# Mutating a minibinder against a secreted Streptomycetaceae protein

The target is a secreted protein from Streptomycetaceae, or possibly one domain of it: MSAAVAGLATLAGVSVAAADDPPTTPPASAPPVAVEDYGYPQADRILTEKGIKLKKGDGHILLVDCDQTAQQIRVQTVKDDSVGRQGTYCFEALAKTGRLTLELPRVFAVEAADHPVSADLTANGETTTVNVPQGGFESVGEGTVGGARSVLVELRVTG

The starting minibinder is: NEERLREEIKIHAELFVQLSPKQRVKFLKKFLEGMDVKEVGRVLKKQQGDPFVKAVLEVFEAQ

Co-folded model of the target and the binder:
Amino acid sequence: MSAAVAGLATLAGVSVAAADDPPTTPPASAPPVAVEDYGYPQADRILTEKGIKLKKGDGHILLVDCDQTAQQIRVQTVKDDSVGRQGTYCFEALAKTGRLTLELPRVFAVEAADHPVSADLTANGETTTVNVPQGGFESVGEGTVGGARSVLVELRVTG
Amino acid sequence: NEERLREEIKIHAELFVQLSPKQRVKFLKKFLEGMDVKEVGRVLKKQQGDPFVKAVLEVFEAQ
Repeated sequence: MSAAVAGLATLAGVSVAAADDPPTTPPASAPPVAVEDYGYPQADRILTEKGIKLKKGDGHILLVDCDQTAQQIRVQTVKDDSVGRQGTYCFEALAKTGRLTLELPRVFAVEAADHPVSADLTANGETTTVNVPQGGFESVGEGTVGGARSVLVELRVTG
Repeated sequence: NEERLREEIKIHAELFVQLSPKQRVKFLKKFLEGMDVKEVGRVLKKQQGDPFVKAVLEVFEAQ
């Protein structure tokens, strides 16, 4: 579609020889960045029924009912019935690595199971990463001394 | 500052009651790692009705 390039040539007068990019097809736009994560299945229902917003992941970290198996990642948050938030959310890792983006306010502790875990929490516009060793327990956010109320925004299994 | 410590104790006490018995031990340990032991002892004796406070005092008194 050199016509688009011709249009580009008219626009740029030149300055854009580097233009490229959008060139040869219209909306042109084959996505230059591939995201390998997928939307978490039934996320809208889970938000309504369990009070946690699950976004995208690689399928290796699943929200599960707590205490149904021995090796669960446990995330502690402040229970709030007025918005449907539970006090504990549990996850299973299906592989040695995994990632899941989410929004869960007021998380104050994370406990790993048979794999180490990293958690990203956001407070006051700043994101902090907390690493939890295999079998470990870490206080995070408002569960730390002087810590701010924080939103858990990503959970990873890291080995 | 005693006032800040009391506020932290109150916040942590409210979180503590949501935890399972095994997690309460781990949470208490993390709380104590971040605290000035002498000041904590003084403040906690004034708040002995709270389960978290009682658990902390038991650790100090067992030493």

All structures and effects on binding are computed rather than measured, so they may be mistaken.

## What do H12Q, L15I and K30V do to the starting design?

They make it a far poorer predicted binder, so the starting design remains the parent, the best design so far. In the parent, H12 hydrogen-bonds to the backbone of target G143, L15 rests against target F108 and E142, and K30 forms a salt bridge with target E138. Valine cannot keep that charge pair, but the mutant has no reliable placement to show which change matters.

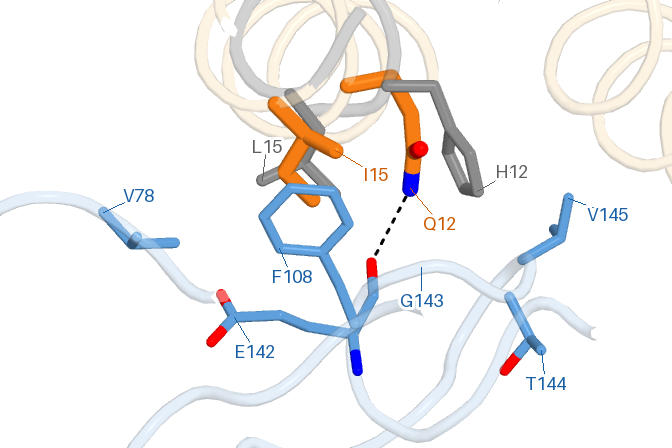
L15I and H12Q near target F108, E142 and G143, with old side chains gray, new ones orange and target residues blue. Dashes in these pictures mark polar contacts in a single prediction; the text goes by what most predictions agree on, which may be fewer bonds.

## How does the binder fare with E8R, L15V and F27V?

It is much less likely to bind, by the model, and is set aside. The parent's E8 hydrogen-bonds to the backbone of target G146, while its F27 lies against target F108, F137 and G143. The new contacts are uncertain, but reversing a charge and shrinking two hydrophobic side chains could disturb both patches.

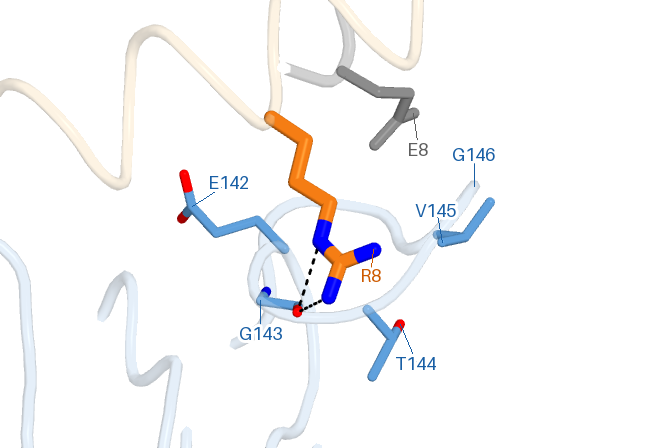
E8R beside target V145 and G146.

## What comes of E8M, L19M and K26A?

This mutant is far inferior by the score and is dropped. In the parent, L19 touches target Q76 and F108, and K26 pairs with target E111 while leaning on target F137. Alanine lacks lysine's charge and reach, and methionine is a poor substitute for binder E8 in a hydrogen bond. Either loss might explain why no dependable complex emerges.

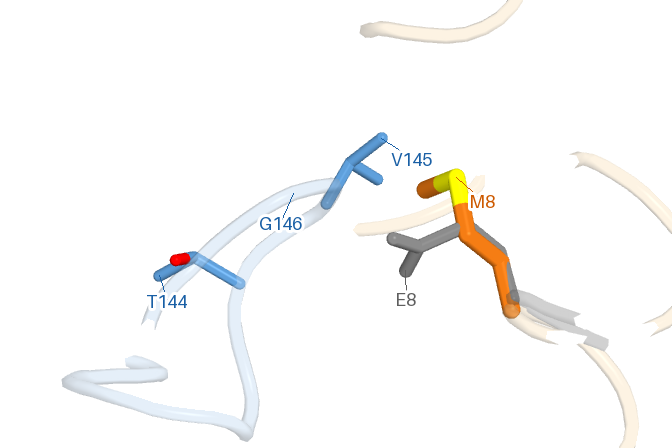
E8M, overlaid on the parent's pose, near target T144, V145 and G146.

## Do I9V, Q47E and Q48E make a difference?

The mutant is about as likely to bind as the parent, by the model, and the parent stays. Binder position 9 in the first helix and loop positions 47 and 48 have no lasting contact with the target before or after, which may be why the smaller side chain and added negative charge are tolerated.

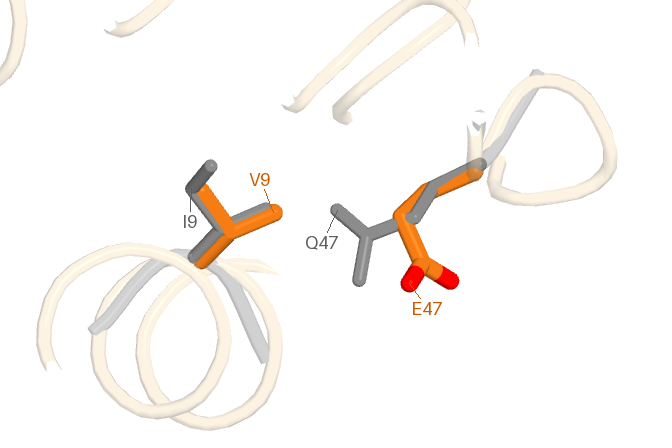
I9V and Q47E, with no target residue near enough to draw.

## What happens with I11K, L19T, Q23N and M35F?

The result is a poorer predicted binder, which is not kept. Binder K11 gains hydrogen bonds to the backbone of target T144 and G147, and F35 meets target V145 as methionine does. However, the shorter T19 only grazes target Q76 and F108, and N23 keeps the hydrogen bond to target E111 but loses the one to Q76. Binder Q18 also loses its bond to target T77, and binder K22 approaches the like-charged target R74. These costs seem to outweigh the gains.

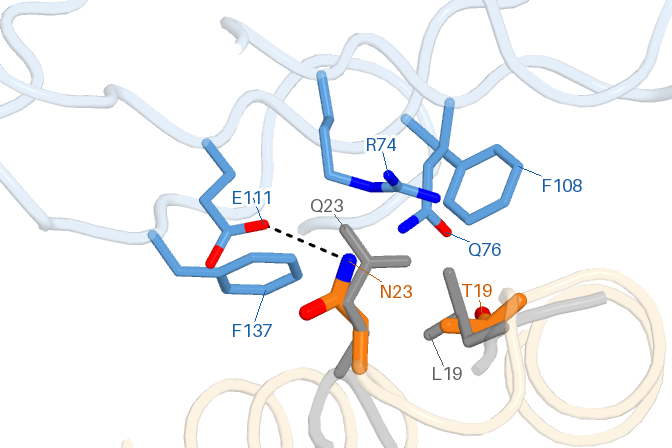
Q23N and L19T among target R74, Q76, F108, E111 and F137.

## Where do I11K, L15R, L19E and Q23L lead?

By the score, they lead to a far inferior design, so the parent stands. The mutant cannot be placed with confidence. Charged residues replace both leucines that cover target F108, while leucine at binder position 23 cannot reproduce glutamine's hydrogen bonds to target Q76 and E111. The chemistry is probably mismatched in both places.

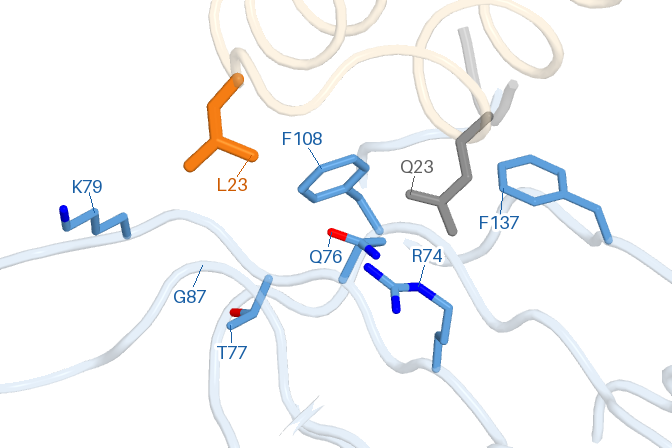
Q23L, superimposed on the parent's pose, with target Q76, F108 and F137.

## What is the effect of L19E, Q23I and K30D?

Binding becomes much less likely, by the model, and the mutations are discarded. Aspartate puts a negative charge where the parent's K30 pairs with target E138, and isoleucine removes the polar tip of binder Q23. Repulsion and lost hydrogen bonds are plausible causes, though there is no trustworthy structure to check.

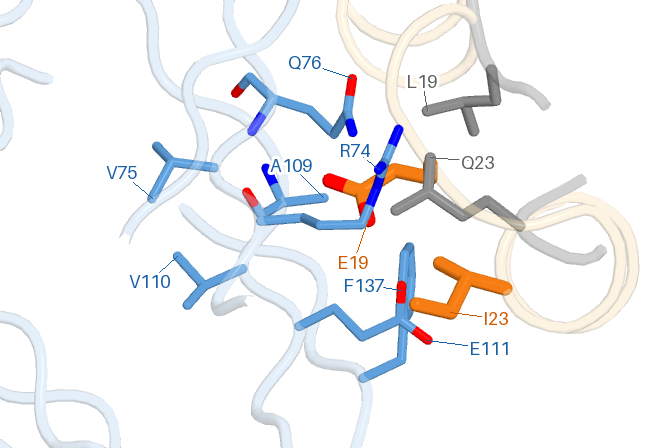
Q23I and L19E, laid over the parent's pose, near target Q76, E111 and F137.

## How do S20G, V37T and F60L compare with the parent?

Together they give a better predicted binder, which becomes the new parent. The positions lie in a binder loop, the third helix and the fourth helix, and none steadily touches the target in either design. Binder Q23 even loses its contact with target Q76, so the interface does not explain the gain.

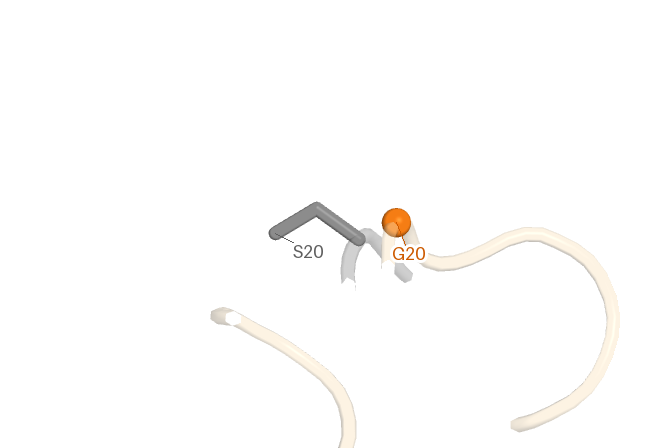
S20G, with no target residue within drawing range.

## What follows from E8L, L19I, K30E and F31Q?

The mutant is far inferior by the score and goes no further. Binder E30 loses lysine's contacts with target F137 and E138, salt bridge included. Binder L8 and Q31 merely brush target V145, where their predecessors sit snugly, and binder H12 lets go of target G143 and V145. New contacts from binder I11, F16 and I19 apparently fail to compensate.

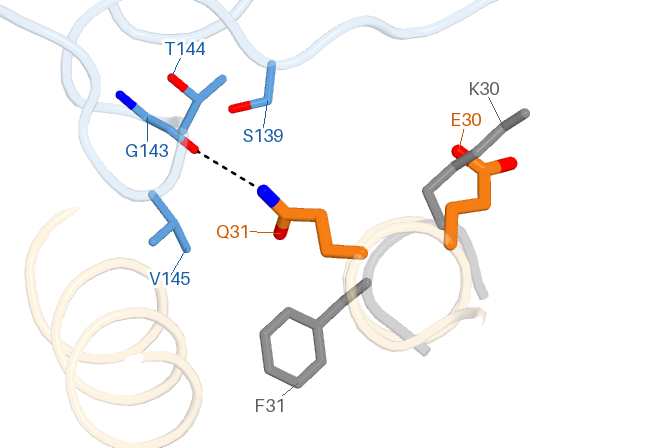
K30E and F31Q near target S139, G143 and V145, with the parent laid onto the mutant's pose.

## What if the binder carries L15S, L19V and K30V?

It is a much poorer predicted binder, and the parent is retained. Both leucines against target F108 become smaller, one of them polar too, and the lysine paired with target E138 disappears. No convincing arrangement is found, perhaps because hydrophobic cover and charge pairing are reduced together.

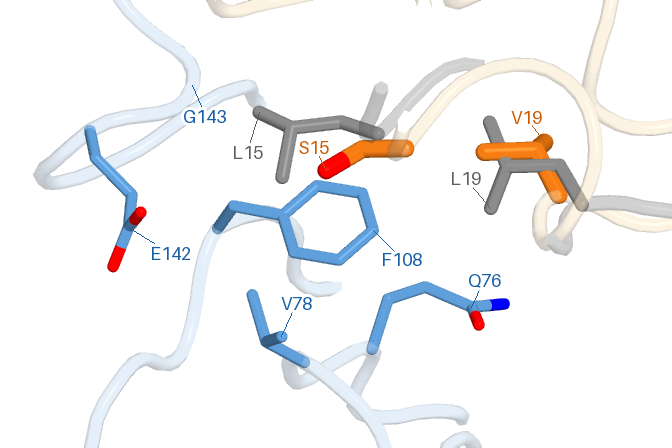
L15S and L19V, placed on the parent's pose, beside target Q76, F108 and E142.

## How do Q18G, Q23M and F27L turn out?

By the model, this mutant is far less likely to bind, so it is left behind. Glycine gives up binder Q18's hydrogen bonds to the backbone of target T77, K79 and G87. Binder M23 still meets target F137 but has no bond to E111, and binder L27 only skims the aromatic patch that phenylalanine covers. Any of these losses could contribute.

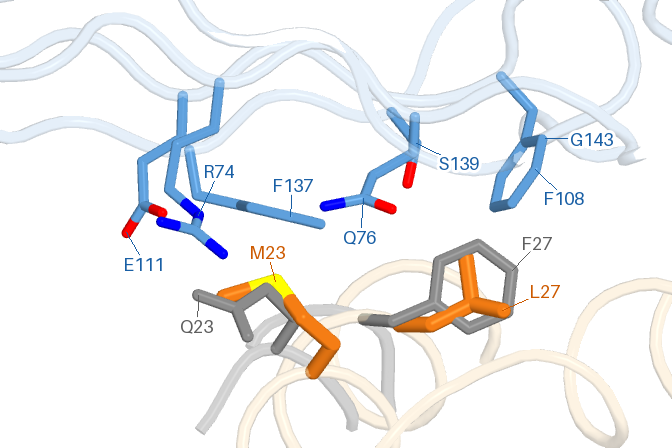
F27L and Q23M facing target F108, E111, F137 and G143.

## What do L19Y, K30M and F31M bring?

They yield a far poorer predicted binder and are not adopted. Tyrosine may be too bulky for leucine's place beside target Q76 and F108. The methionines remove the charge facing target E138 and the ring against target V145. With the mutant's position unresolved, these explanations remain tentative.

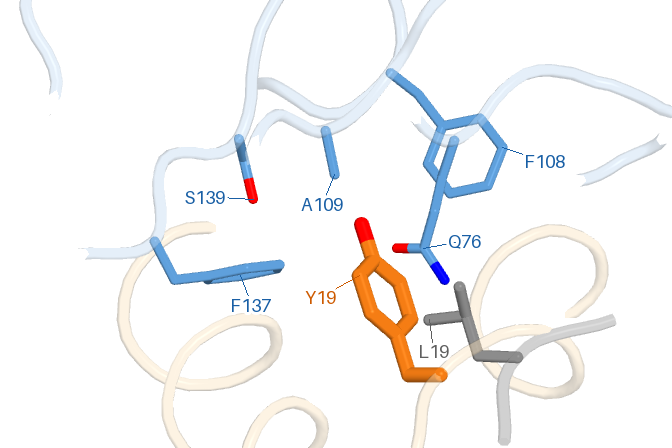
L19Y near target Q76, F108 and F137.

## How does the design respond to R4K, I9V, Q18R and L44A?

It is superior by the score and takes over as parent. Only binder position 18, in the first helix, is in regular contact with the target: arginine lies along target V78 and F108 but gives up glutamine's backbone hydrogen bonds. Its long aliphatic stem may suit that surface, although the gain could equally come from the other mutations.

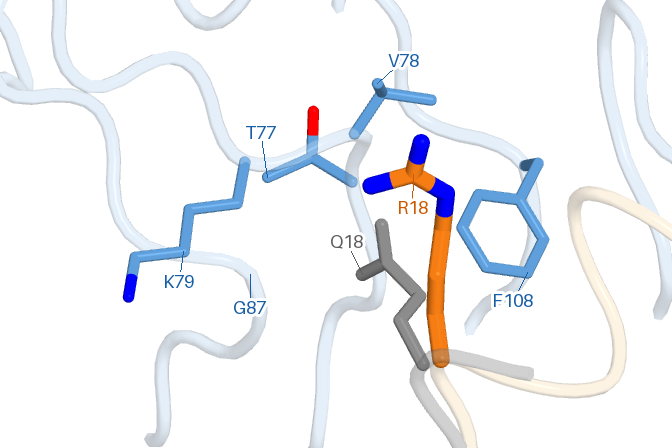
Q18R alongside target V78, K79 and F108.

## What results from R18Q, Q23N, F27M and G41K?

This combination is much less likely to bind, by the model, and the parent holds. Binder Q18 regains bonds to the backbone of target T77 and K79, and binder K41 stays off the interface. But N23 loses the hydrogen bond to target E111, and M27 leaves target F108 and G143 and scarcely reaches F137. A flexible chain seems a poor replacement for the broad ring.

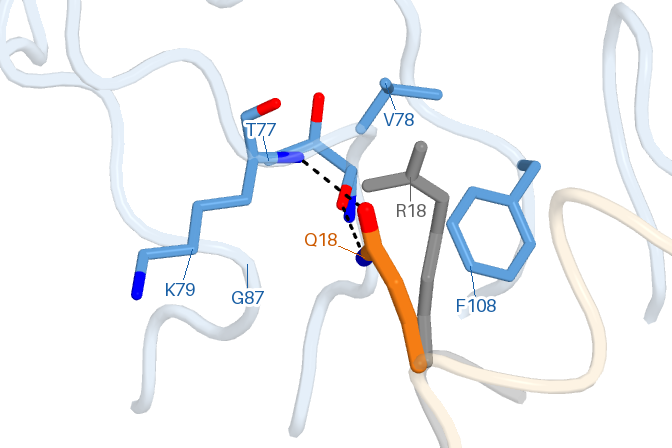
R18Q next to target T77, V78 and K79.

## And what about R18Q with L28A and K54R?

The mutant is a better predicted binder, and all three mutations are carried forward. Binder Q18 again trades arginine's contact with target F108 for backbone hydrogen bonds to target T77 and K79. Binder positions 28 and 54 make no persistent target contact before or after. No single mutation can be credited, but the result suggests that R18Q alone does not account for the previous mutant's fall.

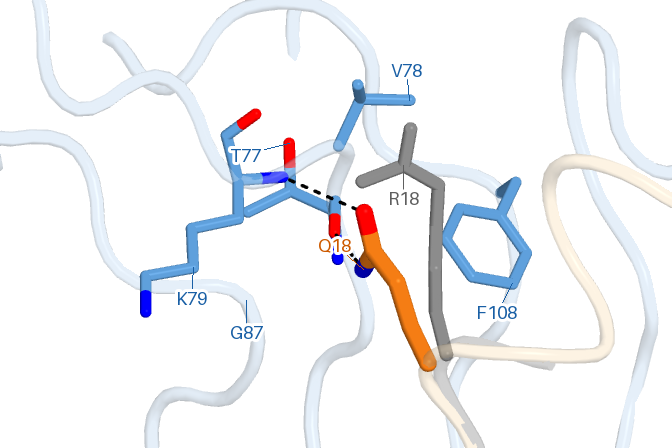
R18Q with target T77, K79 and F108.

## What changes with E8K, L19M and F27Y?

The design is far inferior by the score, leaving the parent in place. Binder M19 preserves leucine's contacts, and K8 still touches target V145 but lacks the bond to G146. Binder Y27 loses target F108, while binder H12 shifts toward target T144 and loses its bond to G143. The added hydroxyl or the reversed charge may unsettle the fit.

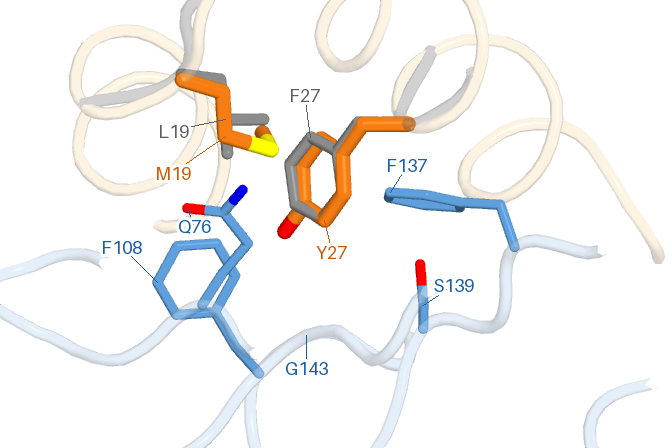
F27Y and L19M amid target Q76, F108, F137 and G143.

## Which design comes out best, and what does this target want?

The best design carries R4K, I9V, S20G, L28A, V37T, L44A, K54R and F60L, and is a far better predicted binder than the start: NEEKLREEVKIHAELFVQLGPKQRVKFAKKFLEGMDTKEVGRVAKKQQGDPFVRAVLEVLEAQ

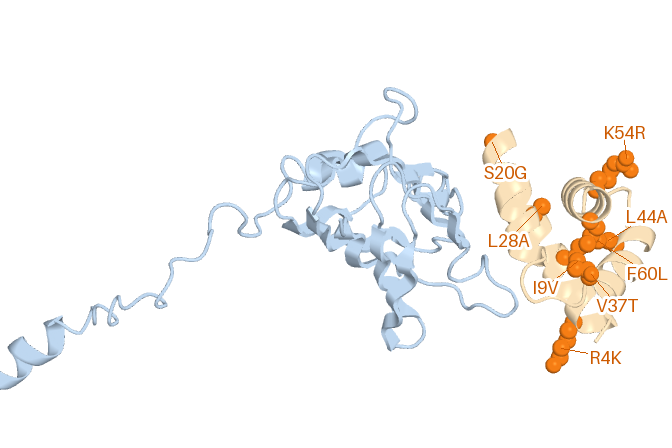
The final complex, with the target pale blue, the binder pale orange and side chains that differ from the start as orange spheres.

None of the retained mutations steadily touches the target. They may act through the binder's fold, but the contacts do not establish this.

The predictions favor a hydrophobic center, with binder L15, L19 and F27 covering target F108 and the phenylalanine also reaching target F137. Around it they favor polar partners: binder Q18 for the backbone of target T77 and K79 (though arginine is tolerated), binder Q23 and K26 for target E111, and binder K30 for target E138. Along the target's G143–G146 loop, binder E8 and H12 supply backbone hydrogen bonds, while binder F31 and M35 rest on target V145.

Because the mutations come in groups, individual costs are inferred. On that basis, the predictions argue against shrinking or charging the central hydrophobic residues, removing or reversing the charges facing the target's glutamates, and giving up the hydrogen bonds from binder positions 8, 12 and 23. They favor preserving this interface and varying the positions outside it.